The starting design is a 94-residue minibinder against an antitoxin from Pseudomonadota, whose sequence here may represent a single domain.

Target: MKISCRVKPISYLKSNTAEIVRDISETREPMLITQNGEAKLVVLDVKSYEEYEETLSLLKILSLGQKEIEKGQFRSADDVFADLDKD

Starting binder: SEEEKKELKKLKKEAKKLIKEILKEFPDWLVAEAGVVREPLSGKKKPYMYLIFKKKKDKKEDVLIAQSAKGRYAIRANSPSGEEVAKKAEKILQ

Backbone model:
């Protein structure tokens, strides 16, 4: 998808709201909204946004888990299962 | 919430399965840590599971696994033998 096809002024958003919702939901391609020639908003479908958040969370968790590895503590499988049942 | 309880139950069940299958095939590895972390997702806090495996005789070798309740995951290994553990984990998580 060409990026130029996905960059629109805010007046276009105002005038074509239903079409934009349908287009983004179907294509899952973000749209960049400009105001006074400057990019101000990114419009994205909720499903794609959640996938981005999920990926960032997974990577953040792997980074935090690295700190736990460096502590060097080991636990029995029974203790791990018990901790899993606490939450 | 009932939704969160279902998500936690699913994550815990999958984590228990993963731990059991990995340790059965790779008896020279241990579970070093397991836990739940909550992160934002569309304005709500959603649970994620993490697991850390280490090799018994060389504890610098590790595998980290993170899972979402929606079935997405990320895995990191830092050694060739850890990569074999990660391959098994990926087959289980798919």
């Amino acid at each position: 998808m060409k990026i130029s096809c996905r960059v629109k002024p805010i007046s276009y958003l105002k005038s074509n709201t239903a079409e934009i919702v349908r287009d983004i939901s179907e294509t899952r391609e973000p749209m960049l909204i400009t105001q006074n020639g400057e990019a101000k908003l990114v419009v994205l479908d909720v499903k794609s946004y959640e996938e981005y958040e999920e990926t960032l969370s997974l990577l953040k968790i792997l980074s935090l888990g690295q700190k736990e590895i460096e502590k060097g503590q080991f636990r029995s499988a029974d203790d791990v299962f018990a901790d899993l049942d606490k939450d | 919430s009932e939704e969160e309880k279902k998500e936690l139950k699913k994550l815990k069940k999958e984590a228990k399965k993963l731990i059991k299958e990995i340790l059965k095939e790779f008896p020279d590895w241990l579970v070093a840590e397991a836990g739940v972390v909550r992160e934002p997702l569309s304005g709500k806090k959603k649970p994620y599971m993490y697991l850390i495996f280490k090799k018994k005789k060389d504890k610098k070798e590790d595998v980290l696994i993170a899972q979402s309740a929606k079935g997405r995951y990320a895995i990191r290994a830092n050694s060739p033998s850890g990569e074999e553990v990660a391959k098994k984990a990926e087959k289980i998580l798919q």

The binder's four-stranded sheet lies along a target helix, meeting acidic Glu50, Glu53 and Glu54, then hydrophobic Leu58, Ile61, Leu62 and Ile69. Strand 1 also meets the target loop carrying Phe74 and Arg75, while binder helix 1 rests against target Phe81 and Leu84. All structures and binding effects described here are computed, not measured.

Each variant is made from the best design so far, and its swaps, always in the binder, carry forward only if it improves on that design.

## Variant 1: P40V

Binder Pro40, in strand 1, only grazes target Glu53 and Ser57. In the presence of P40V, predicted binding appears unaffected. Valine merely brushes Ser57, so the position is probably too peripheral to matter much.

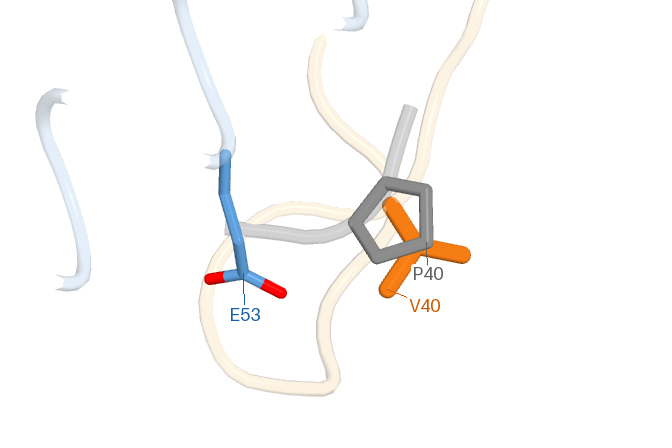
P40V beside target Glu53, with the old side chain gray, the new one orange and the target blue. Dashes in these pictures mark polar contacts in a single prediction; the text follows the consensus of the predictions, so the two can differ.

## Variant 2: K16M

Binder Lys16, in helix 1, rests on target Phe81 and forms a salt bridge with Asp85. With K16M, the binder is predicted to perform like the starting design. Methionine touches target Phe81 and Leu84, so added hydrophobic contact may offset the lost charge pair. Elsewhere, binder Glu33 loses its salt bridge to target Arg75.

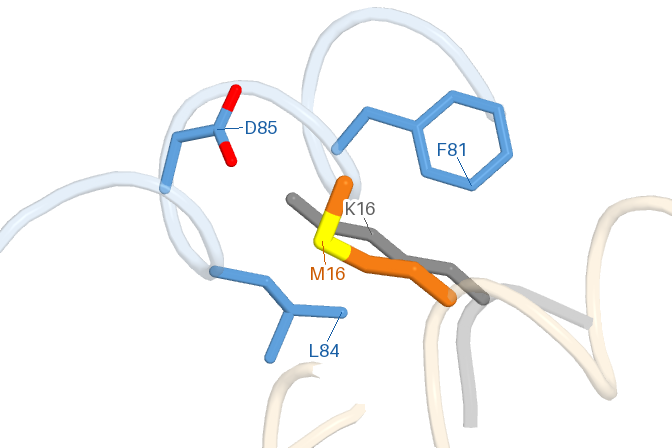
K16M with target Phe81, Leu84 and Asp85.

## Variant 3: I75V

Binder Ile75, in strand 4, scarcely reaches target Leu62. The modeled complex suggests that I75V does not change binding. Valine is just as marginal a contact. Some distant interactions lapse at no evident cost, again including the bridge from binder Glu33 to target Arg75.

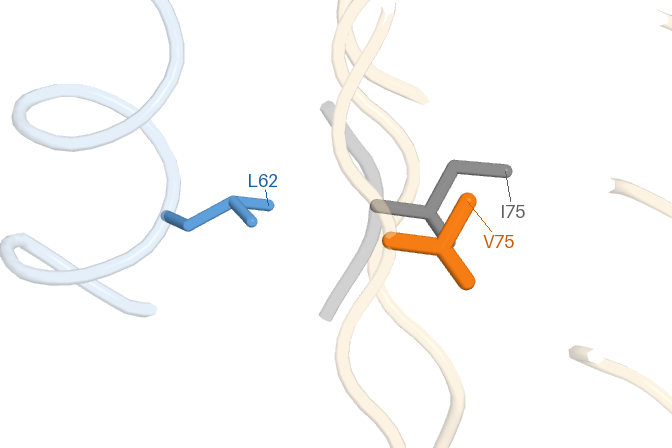
I75V near target Leu62.

## Variant 4: L41I+D62N

Binder Leu41, in strand 1, lies against target Glu50 and Glu53, and binder Asp62, in strand 3, against target Ile69. In the presence of L41I+D62N, predicted binding appears enhanced, and both swaps carry forward.

Ile41 now meets target Glu50 and Glu54, Asn62 stays on Ile69, and binder Arg72 gains a hydrogen bond to the backbone of target Glu51. A β-branched residue suits a strand, and a neutral amide may sit more easily than a charge beside isoleucine. Either swap could be responsible.

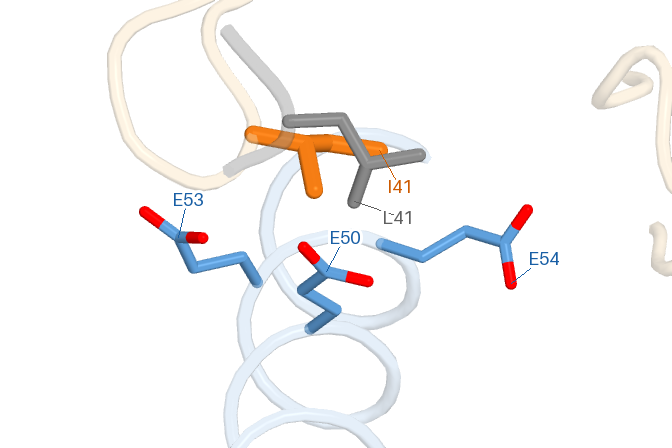
L41I with target Glu50, Glu53 and Glu54.

## Variant 5: L30Y+A74F

Binder Leu30, in strand 1, touches target Phe74, while binder Ala74, in strand 4, touches target Leu62. With L30Y+A74F, the binder is predicted to fall far short of the best design so far. Its placement is too uncertain to read contacts from. Phenylalanine may overfill the space between sheet and helix, although the tyrosine could also contribute.

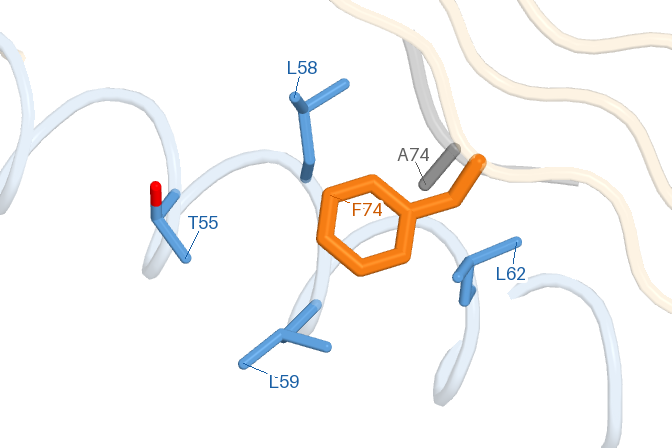
A74F with target Thr55, Leu58, Leu59 and Leu62.

## Variant 6: A66W+Q67Y

In binder strand 3, Ala66 nestles among target Leu58, Ile61 and Leu62, while Gln67 only skims Leu58. The modeled complex suggests that A66W+Q67Y greatly loosens binding. No reliable arrangement of the chains emerges. Tryptophan plausibly cannot fit where a methyl group sat, but its effect is not separated from the tyrosine's.

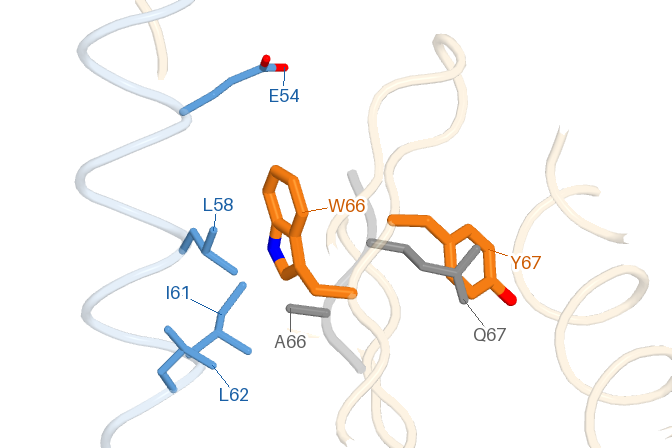
A66W+Q67Y with target Glu54, Leu58, Ile61 and Leu62.

## Variant 7: Y48R+I65E

Binder Tyr48, in strand 2, spreads across target Glu54, Ser57, Leu58 and Ile61; binder Ile65, in strand 3, hardly meets target Leu62. In the presence of Y48R+I65E, predicted binding appears sharply diminished. The bound geometry is unresolved. Losing the aromatic surface could undo the packing, and a charge replacing isoleucine could unsettle the binder's own fold.

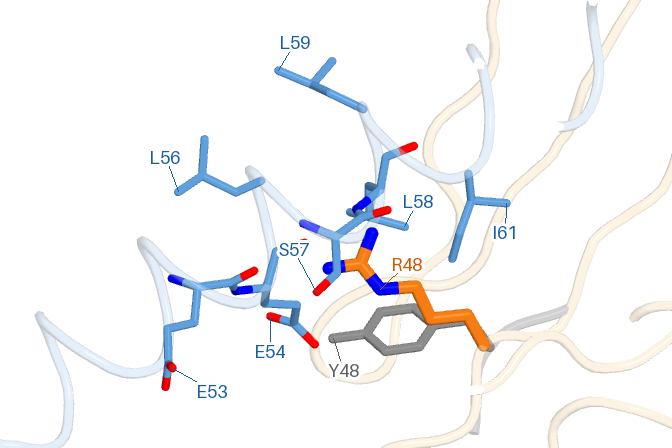
Y48R, laid onto the earlier design's pose, with target residues including Glu54, Ser57, Leu58 and Ile61.

## Variant 8: A15L+S68T

Binder Ala15, in helix 1, lightly touches target Leu84, and binder Ser68, in strand 3, hydrogen-bonds to target Glu54. With A15L+S68T, the binder is expected to underperform the best design so far by a wide margin. The model offers no dependable contacts to explain this. Both swaps add bulk, so crowding at either site is possible.

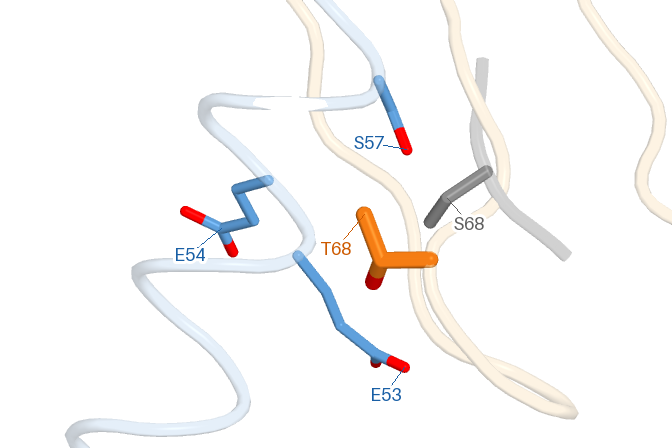
S68T with target Glu53, Glu54 and Ser57.

## Variant 9: A32R

Binder Ala32, in strand 1, makes only glancing contact with target Gln73, Phe74 and Arg75. The modeled complex suggests that A32R leaves binding unchanged.

Arginine lies against Gln73 and Phe74 and hydrogen-bonds to the target backbone at Glu68 and Gln73, while binder Lys54 leaves target Ile69. The cost of immobilizing and desolvating a long, charged side chain may cancel what the new bonds offer.

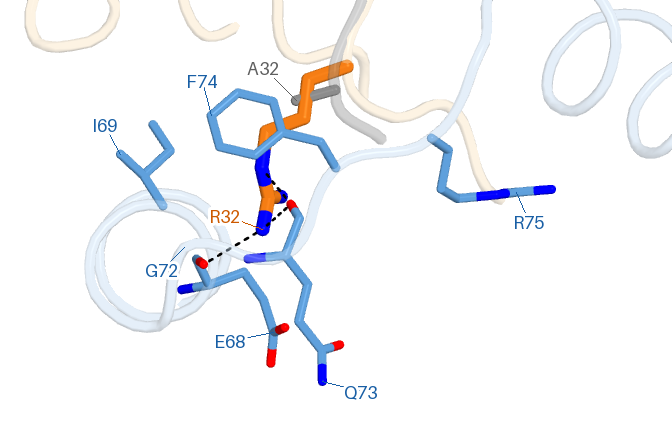
A32R with target Glu68, Ile69 and Gly72 through Arg75.

## Variant 10: N62H+R76N

Binder Asn62 touches target Ile69, and binder Arg76, in strand 4, hydrogen-bonds to target Gln66. In the presence of N62H+R76N, predicted binding appears unaffected. His62 keeps the Ile69 contact and takes over the bond to Gln66, while Asn76 only grazes target Leu62. Moving the bond from one strand to another seems an even trade.

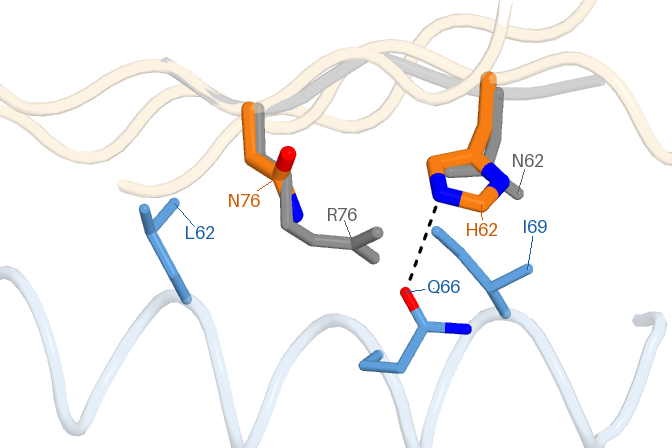
N62H+R76N with target Leu62, Gln66 and Ile69.

## Variant 11: L30M+I41Q

In binder strand 1, Leu30 rests on target Phe74, and Ile41 on target Glu50 and Glu54. With L30M+I41Q, the binder is predicted to match the best design so far.

Met30 stays on Phe74. Gln41 touches target Glu50 and Glu53 and hydrogen-bonds to the Glu50 backbone, while binder Ser42 gains a bond to Glu53. These polar contacts may simply replace bonds to water.

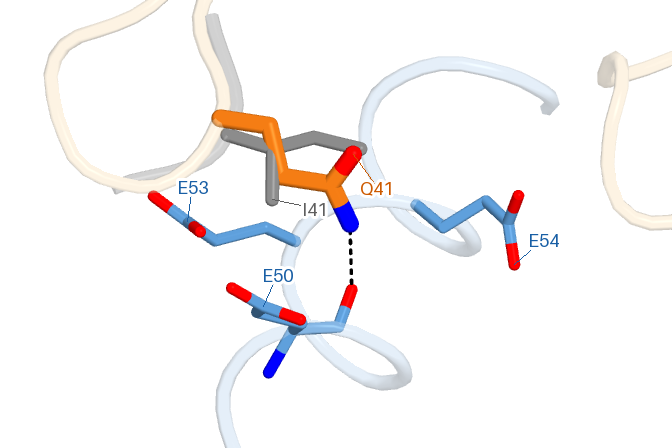
I41Q with target Glu50, Glu53 and Glu54.

## Variant 12: L30A

Here binder Leu30, which leans on target Phe74, changes alone. The modeled complex suggests that L30A does not alter binding. Alanine still reaches Phe74, and the backbones of binder Val31 and target Arg75 form a hydrogen bond. A long side chain appears unnecessary here.

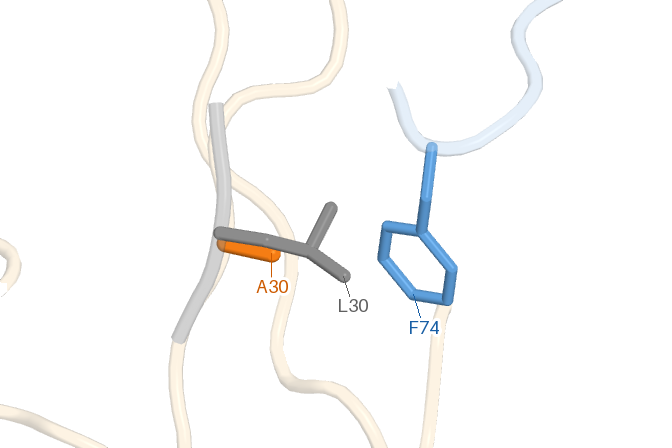
L30A beside target Phe74.

## Variant 13: E33N

Binder Glu33, in strand 1, forms a salt bridge with target Arg75. In the presence of E33N, predicted binding appears greatly enhanced, and the swap joins L41I+D62N in the best design so far.

Asn33 hydrogen-bonds to target Glu68 and the backbone of Gln73 while resting against Arg75. Nearby, binder Tyr50 gains a hydrogen bond to Glu68, and the backbone of binder Ala32 pairs with that of Arg75.

In the starting design, Glu33 sits close to the similarly charged Glu68. A shorter, neutral amide probably replaces that repulsion with a hydrogen bond and lets the target loop settle against the strand. The sacrificed salt bridge seems worth little, consistent with variants 2 and 3.

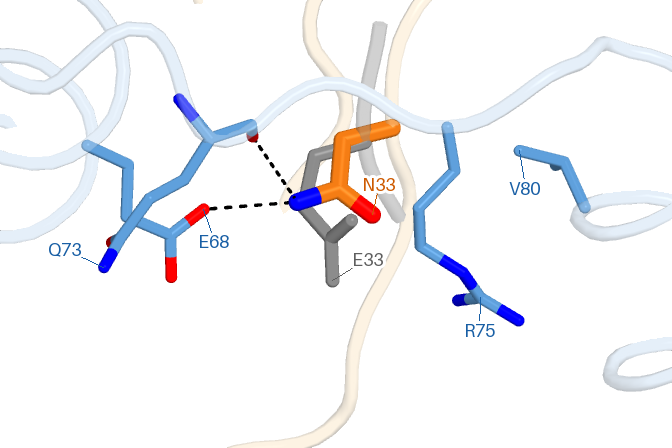
E33N with target Glu68, Gln73, Arg75 and Val80.

## Variant 14: L64F

Binder Leu64, in strand 3, covers target Gly65, Gln66 and Ile69. With L64F, the binder is predicted to underperform the best design so far.

Phenylalanine touches target Ile61, Leu62, Gly65 and Ile69, but binder Tyr50 loses its contact with Ile61 and its hydrogen bond to target Glu68. The ring seems to win its place by displacing a useful neighbor, which is why a swap must be judged with its surroundings.

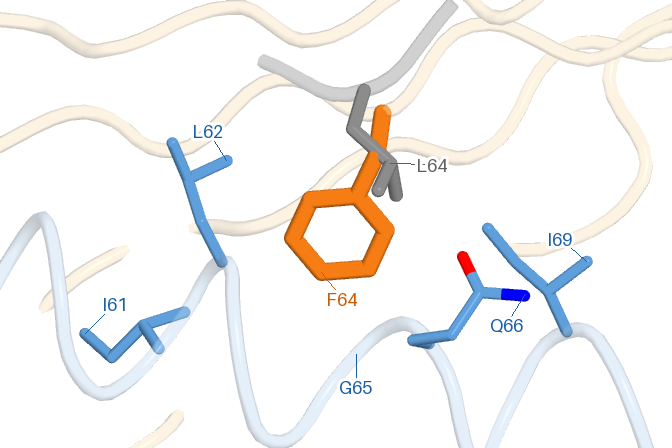
L64F with target Ile61, Leu62, Gly65, Gln66 and Ile69.

## Variant 15: K54L

Binder Lys54, in strand 2, lies against target Phe74. The modeled complex suggests that K54L loosens binding severely.

Leucine finds no lasting target contact. Binder Ala32 also loses target Phe74, binder Asn33 loses its bond to target Glu68, and new polar contacts elsewhere do not compensate. Lysine's long hydrocarbon stem may hold the target loop in a position that shorter, branched leucine cannot support.

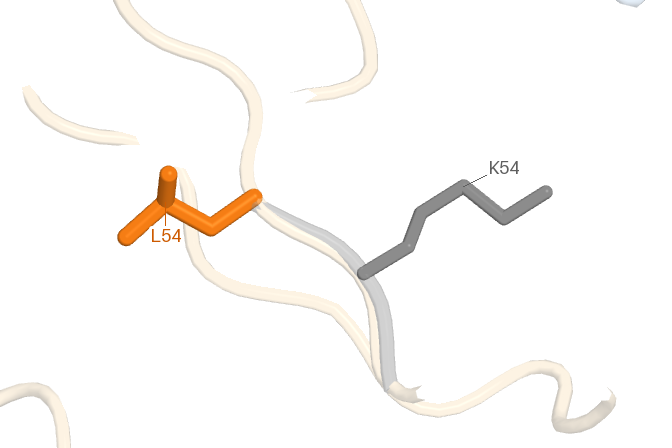
K54L, with the old binder laid onto the new pose and no target residue near enough to draw.

## Variant 16: A34G+K44R

Binder Ala34, in strand 1, hydrogen-bonds through its backbone to target Arg75; binder Lys44, in strand 2, has no persistent target partner. In the presence of A34G+K44R, predicted binding appears unaffected.

Glycine keeps the backbone bond and Arg44 remains unengaged, which probably explains the tolerance. Some contacts elsewhere disappear without evident penalty, including that of binder Met49 with target Leu84.

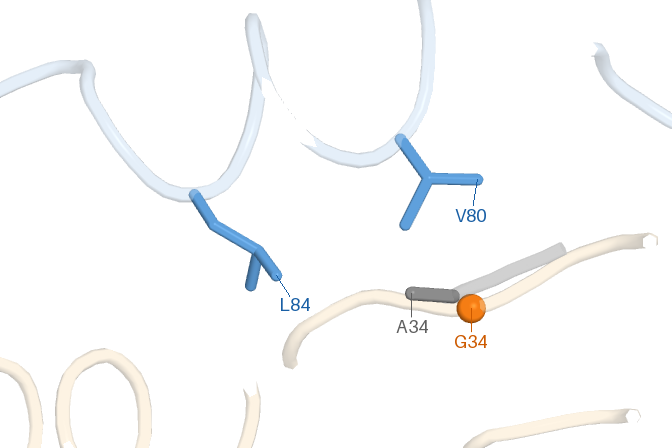
A34G with target Val80 and Leu84.

## Variant 17: E39R

Binder Glu39, in strand 1, touches target Ser57 and forms a salt bridge with Lys60. With E39R, the binder is expected to perform like the best design so far. Arginine loses the bridge but still lies against both residues. The charge pair apparently contributes little, perhaps because water screens it.

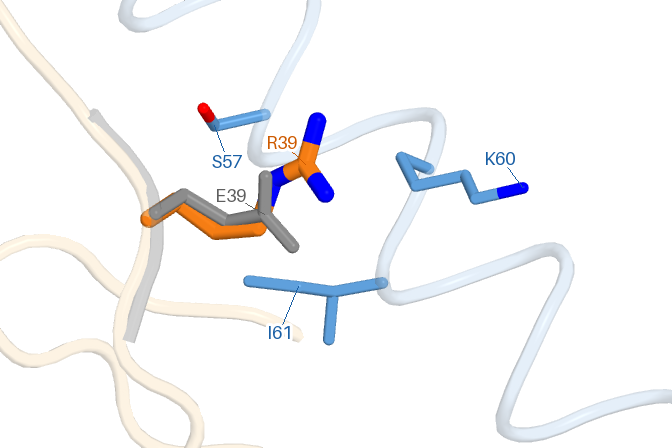
E39R with target Ser57, Lys60 and Ile61.

## Variant 18: K20R+Y48F

Binder Lys20, in helix 1, touches target Phe81, and binder Tyr48 spans target Glu54, Ser57, Leu58 and Ile61. The modeled complex suggests that K20R+Y48F does not change binding. Both replacements preserve those contacts, implying that the ring at position 48 matters more than its hydroxyl.

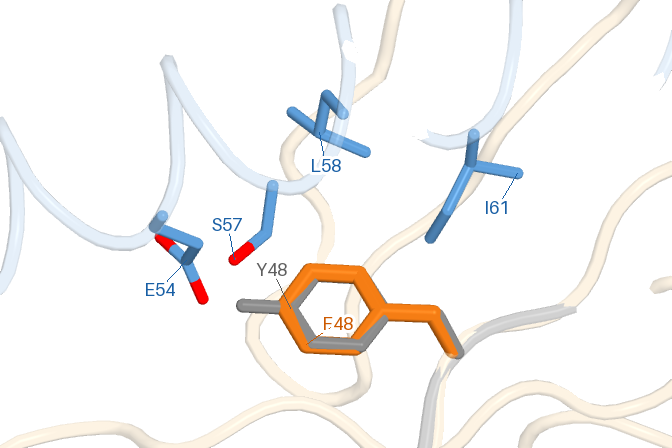
Y48F with target Glu54, Ser57, Leu58 and Ile61.

## What the target wants

The best design overall is variant 13, carrying E33N+L41I+D62N. It is predicted to bind far better than the starting design, and its interface is modeled with confidence.

Final binder: SEEEKKELKKLKKEAKKLIKEILKEFPDWLVANAGVVREPISGKKKPYMYLIFKKKKDKKENVLIAQSAKGRYAIRANSPSGEEVAKKAEKILQ

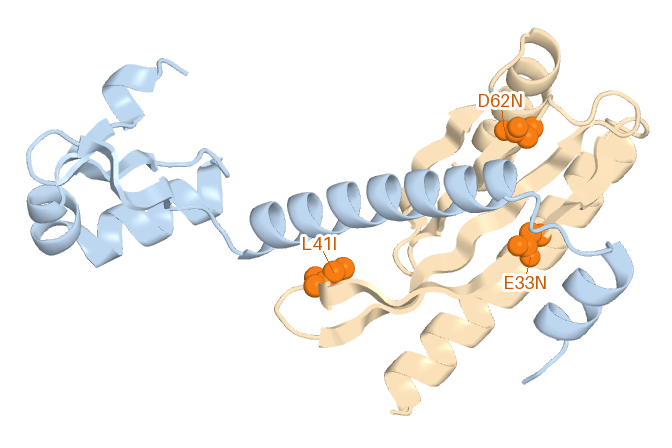
The final complex, with the target pale blue, the binder pale orange and the side chains changed by E33N+L41I+D62N as orange spheres.

The predictions most clearly favor a neutral hydrogen-bonding residue at binder position 33, facing target Glu68 and the adjoining loop. Binder Tyr50 shares that network, and the reach of binder Lys54 toward target Phe74 appears important. Binder Ile41 and Asn62 are favored as a pair.

Along the target's hydrophobic stripe, the favored binder has an aromatic ring at 48, leucine at 64 and small residues at 66 and 74, although the evidence for 48, 66 and 74 comes from paired swaps. In the final model, binder Ser68 and Arg72 give target Glu54 polar partners, while binder Ala15, Lys16 and Ile19 offer hydrocarbon surface to the patch formed by target Phe81 and Leu84.

Binder positions 30, 32, 39 and 40 accept some variation, and extra hydrogen bonds do not by themselves improve predicted binding. The predictions argue against an acid beside target Glu68, leucine at binder position 54, charges replacing binder Tyr48 and Ile65 together, and added bulk where the sheet already fits closely against the target helix.